The target was the HIT domain-containing protein from Micrococcales.

Target sequence: MPSDVVAVTDRAFARIAPKWWPGNSGAVLVIPRTHVENIYDLSPEDGFAVWDLTQRVAIGIRSSYGCEGTSIRQHNEPAGDQDVWHLHVHVFPRFPDDRLYQRHGDAEWVDPGRRETFASRLRAVLGMPFALD

Starting minibinder sequence: MESILELLEKFEGVEERIEFAKAYLKSIRKDMPPEERKEFRAGFSREEQSAEADVLLSLANSNGDQELFDLALDYIIF

Structure prediction before any mutation:
């Protein structure tokens, strides 16, 4: 199966999300390489690394997806909509009237081939390592 | 239900733990569509899910094992 990973740094990595909201194809998750459950346990070093990669990803999306903006979200605890117990930052391409914030529950699993198309594009734009070695 | 952590305790060597983890995660991926995998993981406690993520990412990162890294990501981040 093709890898969804688009960038790896010393402390963080980024991957194409396996689920997409209908108007926001190719959204990316930025993730610390070591386990961090959510924001309350995030070290300054891992936090900087995650945010730095988030910025690079946002710039790559902005320059290659044809979108008119980006949104960044991160969820903590069940009341904060966390249901995966490893910290991940969403970076969404945004389009006018895409209604991302009004379409809760509309995300769908995406075929690996469609994800690979976006992964290849973003890897080329980012120009960063995307394998552990 | 038995977590991958409990199963990994049966192995003493790092290489054996890596190979078992890869085989286990491949079996899960083969046998379950993504939504079923999400439901399977949700059957474990929050603490167990966090501990699984910790062990799997540590094994992959410490050993530079790309296959385990990719398998672990598909299992942990859904």

All structures, and all judgments of whether a substitution helped, hurt or preserved binding, were computed rather than measured.

The first candidate, Q66Y/I77Q, left predicted binding essentially unchanged. Binder Tyr66 traded a hydrogen bond to the backbone of target Leu132 for one to Ser3. Binder Gln77 left the isoleucine's place against target Ile31 and His86, lost its backbone hydrogen bond to Arg15, and lay against Trp109. The binder's Phe78 took over the vacated packing, which may have offset the loss. The starting design remained the baseline.

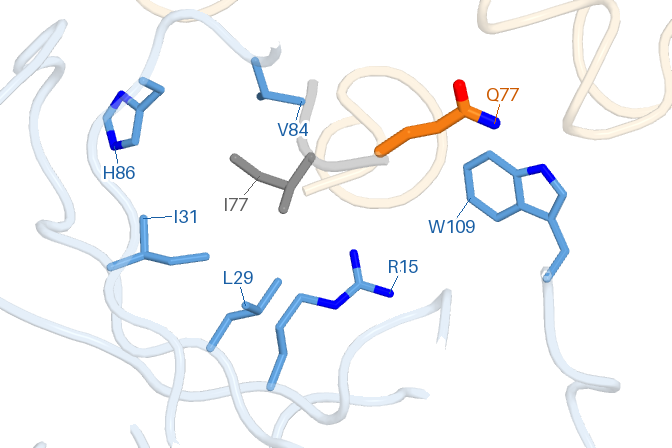
I77Q, with the old side chain in gray, the new one in orange, and target residues including Ile31, His86 and Trp109 in blue. Here and below, any dashes link polar atoms that lie close in one sampled model; the discussion ignores those that don't recur across predictions.

D54M/D74V was predicted to impair binding severely. Binder Met54 rested on target His35 as the aspartate had, but Val74 could not replace the salt bridge from binder Asp74 to target Arg15. The backbone hydrogen bonds from binder Leu73 and Ile77 to that arginine also disappeared, suggesting that a whole polar network had been disturbed.

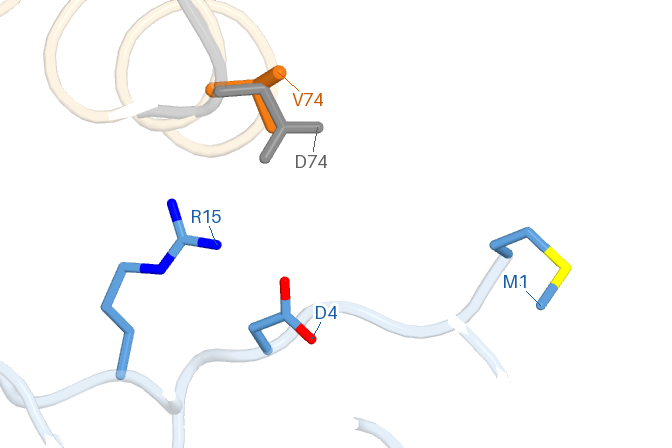
D74V, shown with target Met1, Asp4 and Arg15.

With L57V/D74M, predicted binding was greatly reduced. The shorter, branched Val57 of the binder met target Thr34 instead of His86. Binder Met74 lay along target Arg15 but had no charge to pair with it. The missing salt bridge was again a plausible cause, although the altered packing at position 57 could have contributed.

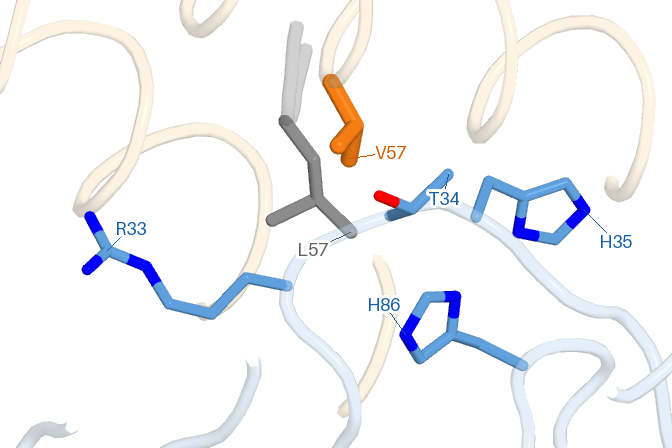
L57V beside target Arg33, Thr34, His35 and His86.

The candidate R29F/S50F sharply reduced predicted binding. Binder Arg29 had touched target Met1, whereas Phe29 found no lasting partner. Binder Phe50 stayed against target His35 but lacked the hydroxyl through which serine had bonded to Glu37. More distant hydrogen bonds to target Arg15 and Trp109 were lost too, so the added bulk may have shifted how the binder sat.

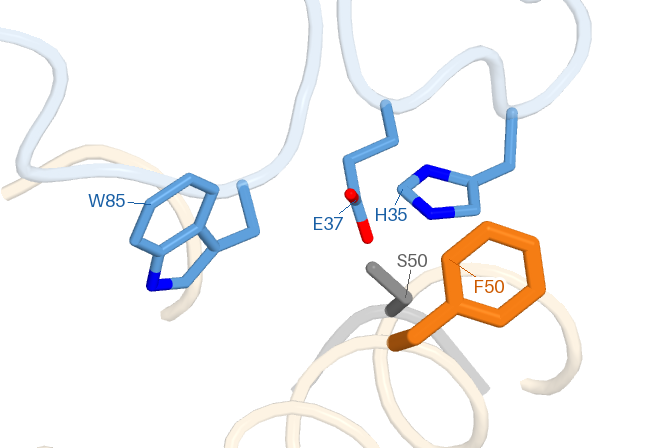
S50F with target His35, Glu37 and Trp85.

Predicted binding was reduced by N61Y/F78Y. Binder Asn61 had hydrogen-bonded to both the backbone and side chain of target Arg33, and Tyr61 replaced those bonds with packing among Phe13, Arg33 and Leu132. Binder Tyr78 kept the phenylalanine's contacts with target Val84 and Trp109. Burying a hydroxyl without a partner can be costly, but the contacts did not reveal which tyrosine was responsible.

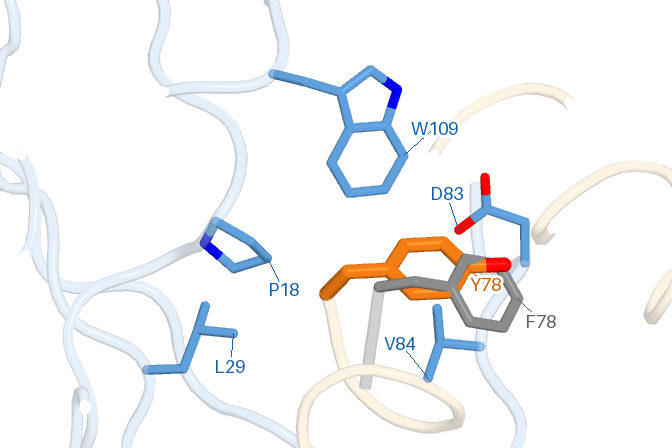
F78Y among target Pro18, Leu29, Asp83, Val84 and Trp109.

K38Y/D74Y caused a large reduction in predicted binding. Binder Tyr38 made a hydrogen bond to target Asp83 where lysine had made a salt bridge, and binder Tyr74 only grazed target Arg15 and its surroundings. Three different replacements of Asp74 had now accompanied large losses. This pointed to a need for its negative charge, even with target Asp4 nearby, though none was tested alone.

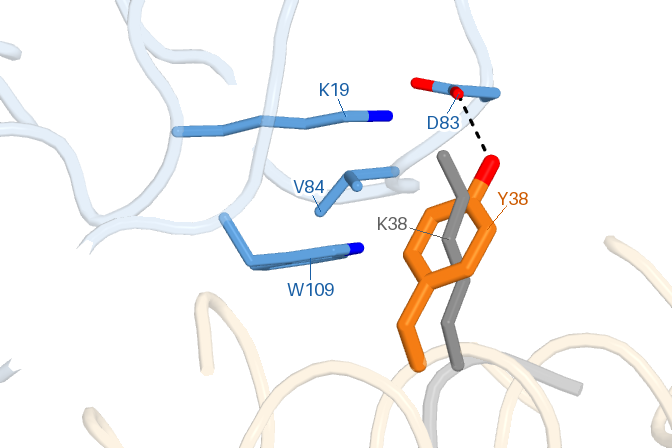
K38Y near target Lys19, Asp83, Val84 and Trp109.

The pair Q66Y/I77D was predicted to impair binding. Binder Tyr66 again bonded to target Ser3, while binder Asp77 abandoned target Ile31, His86 and Arg15 for a salt bridge with Lys19. This candidate differed from the neutral Q66Y/I77Q only at position 77, so aspartate was the poorer choice there. An exposed ion pair probably did not repay the cost of putting a charge beside a largely nonpolar patch.

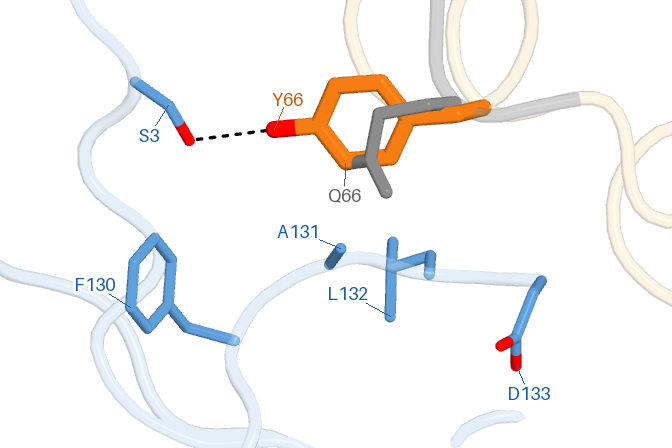
Q66Y with target Ser3, Ala131 and Leu132.

N61F/I77F improved predicted binding and became the baseline. Binder Phe77 kept the isoleucine's contacts with target Ile31 and His86 and also reached Leu29, Val84 and His88, although the backbone hydrogen bond to Arg15 was lost. The larger ring appeared to fill this pocket more completely. Binder Phe61 exchanged the hydrogen bonds to target Arg33 for packing against Phe13, Arg33 and Leu132, much as tyrosine had. This comparison alone could not divide the credit between the two rings.

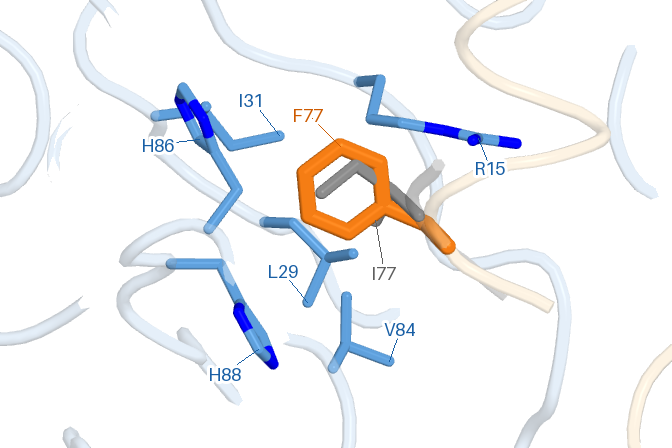
I77F among target Leu29, Ile31, Val84, His86 and His88.

On this new baseline, K38H/F61N made no appreciable difference to predicted binding. The binder's restored Asn61 recovered its hydrogen bonds to target Arg33, and binder His38 leaned on target Trp109 while removing a positive charge near Lys19. Since the gain survived without Phe61, Phe77 was its likelier source, unless His38 had compensated. The baseline kept both phenylalanines.

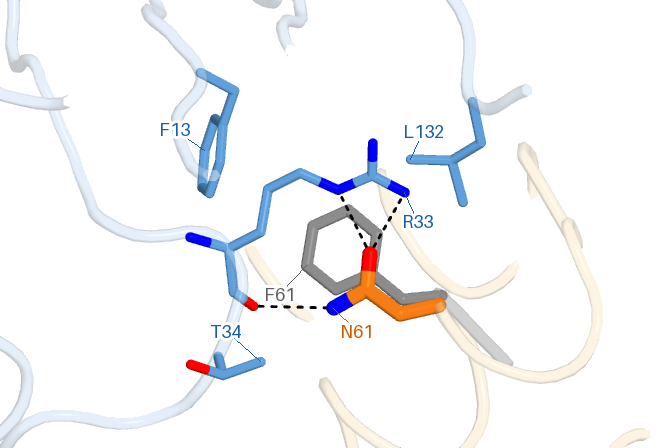
F61N beside target Phe13, Arg33, Thr34 and Leu132.

For L57D/G64Y, predicted binding was reduced. Binder Asp57 formed a hydrogen bond to target His86 in place of the leucine's nonpolar contact. Binder Tyr64 reached target Asp133, where glycine had only brushed Leu132. Stripping water from a carboxylate may have cost more than the new bond returned, but replacing a flexible loop glycine with a large ring could also have mattered.

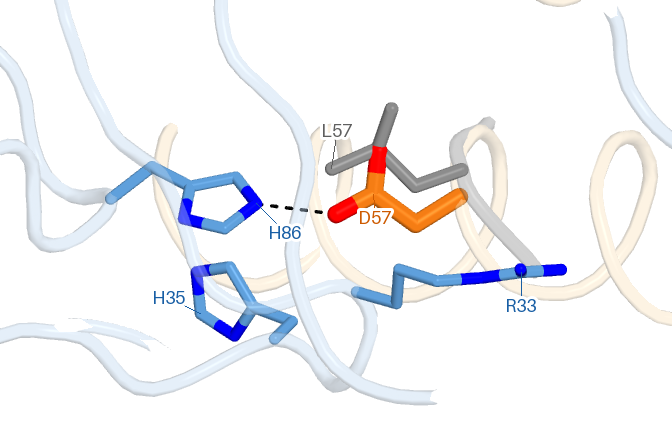
L57D with target Arg33, His35 and His86.

D70E/L73A was predicted to improve binding, and both substitutions joined the baseline. Binder Glu70 preserved the hydrogen bond to target Ser3. Binder Ala73 no longer packed against target Arg15, but it still touched Phe13 and kept its backbone hydrogen bond to the arginine, which needs no large side chain. Nearby, binder Phe69 gained contact with target Val8. The helix may have settled more favorably, though neither substitution was isolated.

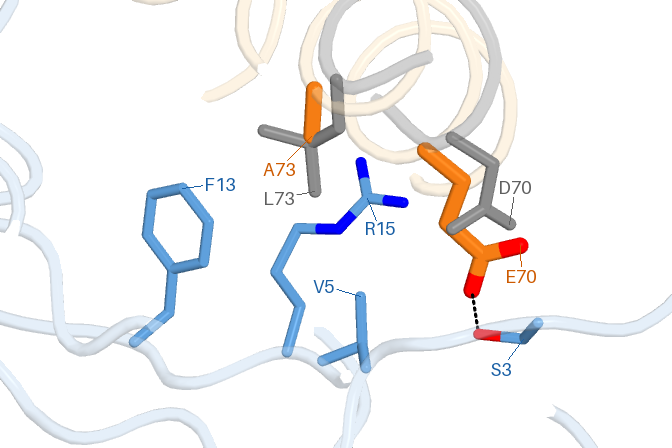
L73A and D70E, shown with target Ser3, Val5, Phe13 and Arg15.

Predicted binding fell steeply with K38R/I76K. In the baseline, binder Lys38 lay on target Trp109 close to the like-charged Lys19, and binder Ile76 made only glancing contact with target Val84 and His86. The candidate could not be placed reliably on the target, so no new contacts were available to explain the loss.

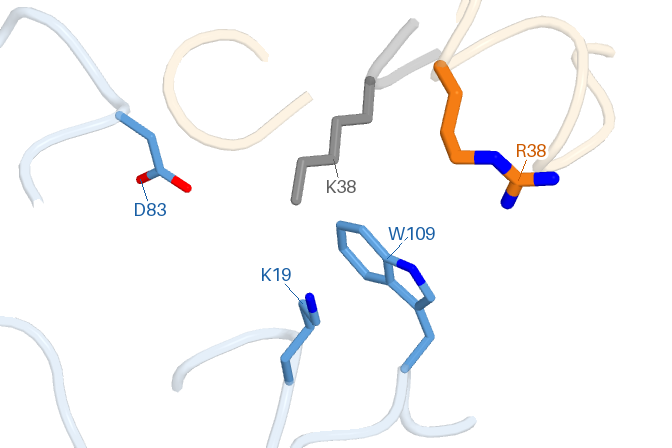
K38R, superimposed on the baseline's pose, with target Lys19, Asp83 and Trp109.

The substitutions D54K/G64K left predicted binding about where it was and were not retained. Binder Lys54 still rested on target His35 despite the reversed charge, and binder Lys64 reached target Asp133. Aspartate, methionine and lysine at position 54 had all made the same contact, which suggested a tolerant site and cast further suspicion on D74V in the earlier D54M/D74V.

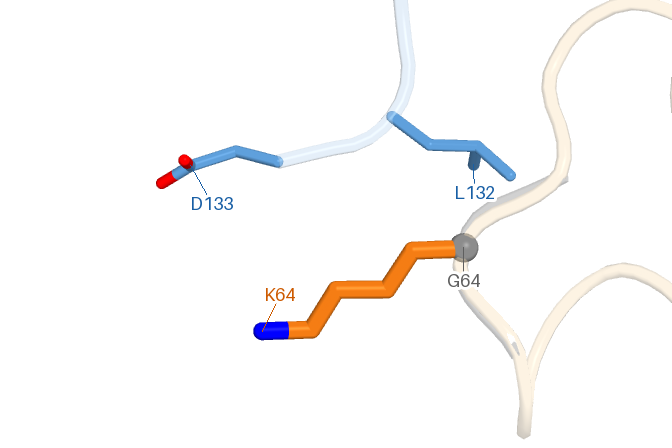
G64K beside target Leu132 and Asp133.

With E35A/G64K, predicted binding was effectively unchanged, and the baseline stood. Binder Ala35 settled against target Trp109, which the glutamate had scarcely touched in the baseline, and binder Lys64 again met target Asp133. These added contacts brought no evident benefit. Glycine appeared dispensable at position 64, making Asp57 the stronger suspect in L57D/G64Y without clearing the tyrosine.

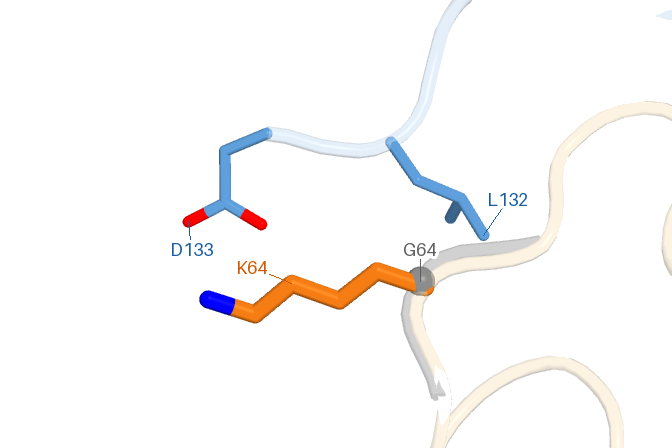
G64K, drawn with target Leu132 and Asp133.

A73I/F78I was predicted neither to improve nor to impair binding, and was set aside. Binder Ile73 regained packing against target Arg15 while keeping the Phe13 contact and the backbone hydrogen bond. Binder Ile78 lay on target Trp109 just as phenylalanine had. Apparently position 73 did not have to be small, nor position 78 aromatic, which cautioned against crediting the earlier gain simply to alanine's size.

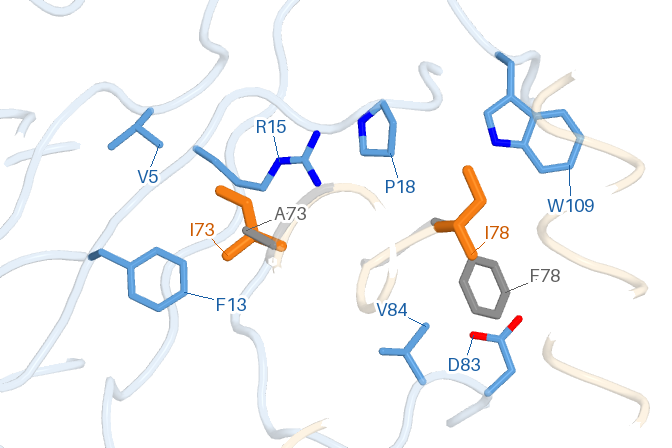
A73I and F78I with target residues including Phe13, Arg15, Val84 and Trp109.

Predicted binding held steady with A42K/D65N, so the baseline was kept. Neither alanine nor lysine at binder position 42 made a persistent target contact, and binder Asn65, like the aspartate before it, only skimmed target Leu132. Both sites seemed too peripheral for these changes in charge to matter.

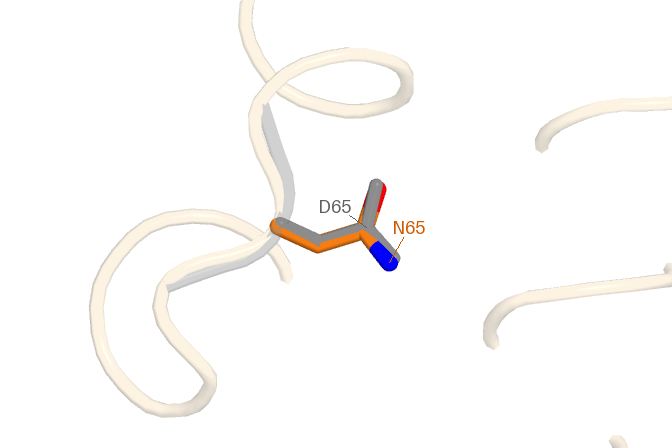
D65N, with no target residue near enough to be drawn.

The best design overall carried N61F/D70E/L73A/I77F. Its predicted binding was greatly improved over the start, and its interface was modelled with confidence.

Final minibinder sequence: MESILELLEKFEGVEERIEFAKAYLKSIRKDMPPEERKEFRAGFSREEQSAEADVLLSLAFSNGDQELFELAADYIFF

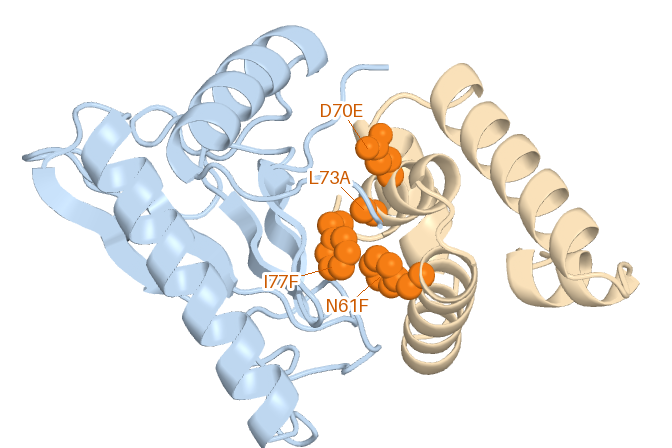
The final complex, with the target in pale blue, the binder in pale orange and the side chains that differ from the start as orange spheres.

For this target, the predictions favored nonpolar packing supported by a few polar anchors. Binder position 77 did best with phenylalanine, set among target Ile31, Val84, His86 and His88. Position 74 appeared to need its acid, which in the final model formed salt bridges with target Arg15 and Arg115. Binder Phe61 and Phe69 shared the surface around target Phe13 and Leu132, although a hydrogen-bonding asparagine also served at 61. The binder pair Glu70 and Ala73 was favored beside target Ser3, Phe13 and Arg15. Binder Leu57 on target His86 and the small, polar binder Ser50 beside target His35 and Glu37 also seemed worth keeping.

The predictions allowed more freedom at binder positions 35, 42, 54, 64 and 65, and accepted either phenylalanine or isoleucine at 78 against target Trp109. They disfavored candidates that removed Asp74, put aspartate at 57 or 77, placed a bulky ring at 50, or carried N61Y/F78Y or K38R/I76K. Because the substitutions came in pairs, most of these preferences for individual positions remained inferences.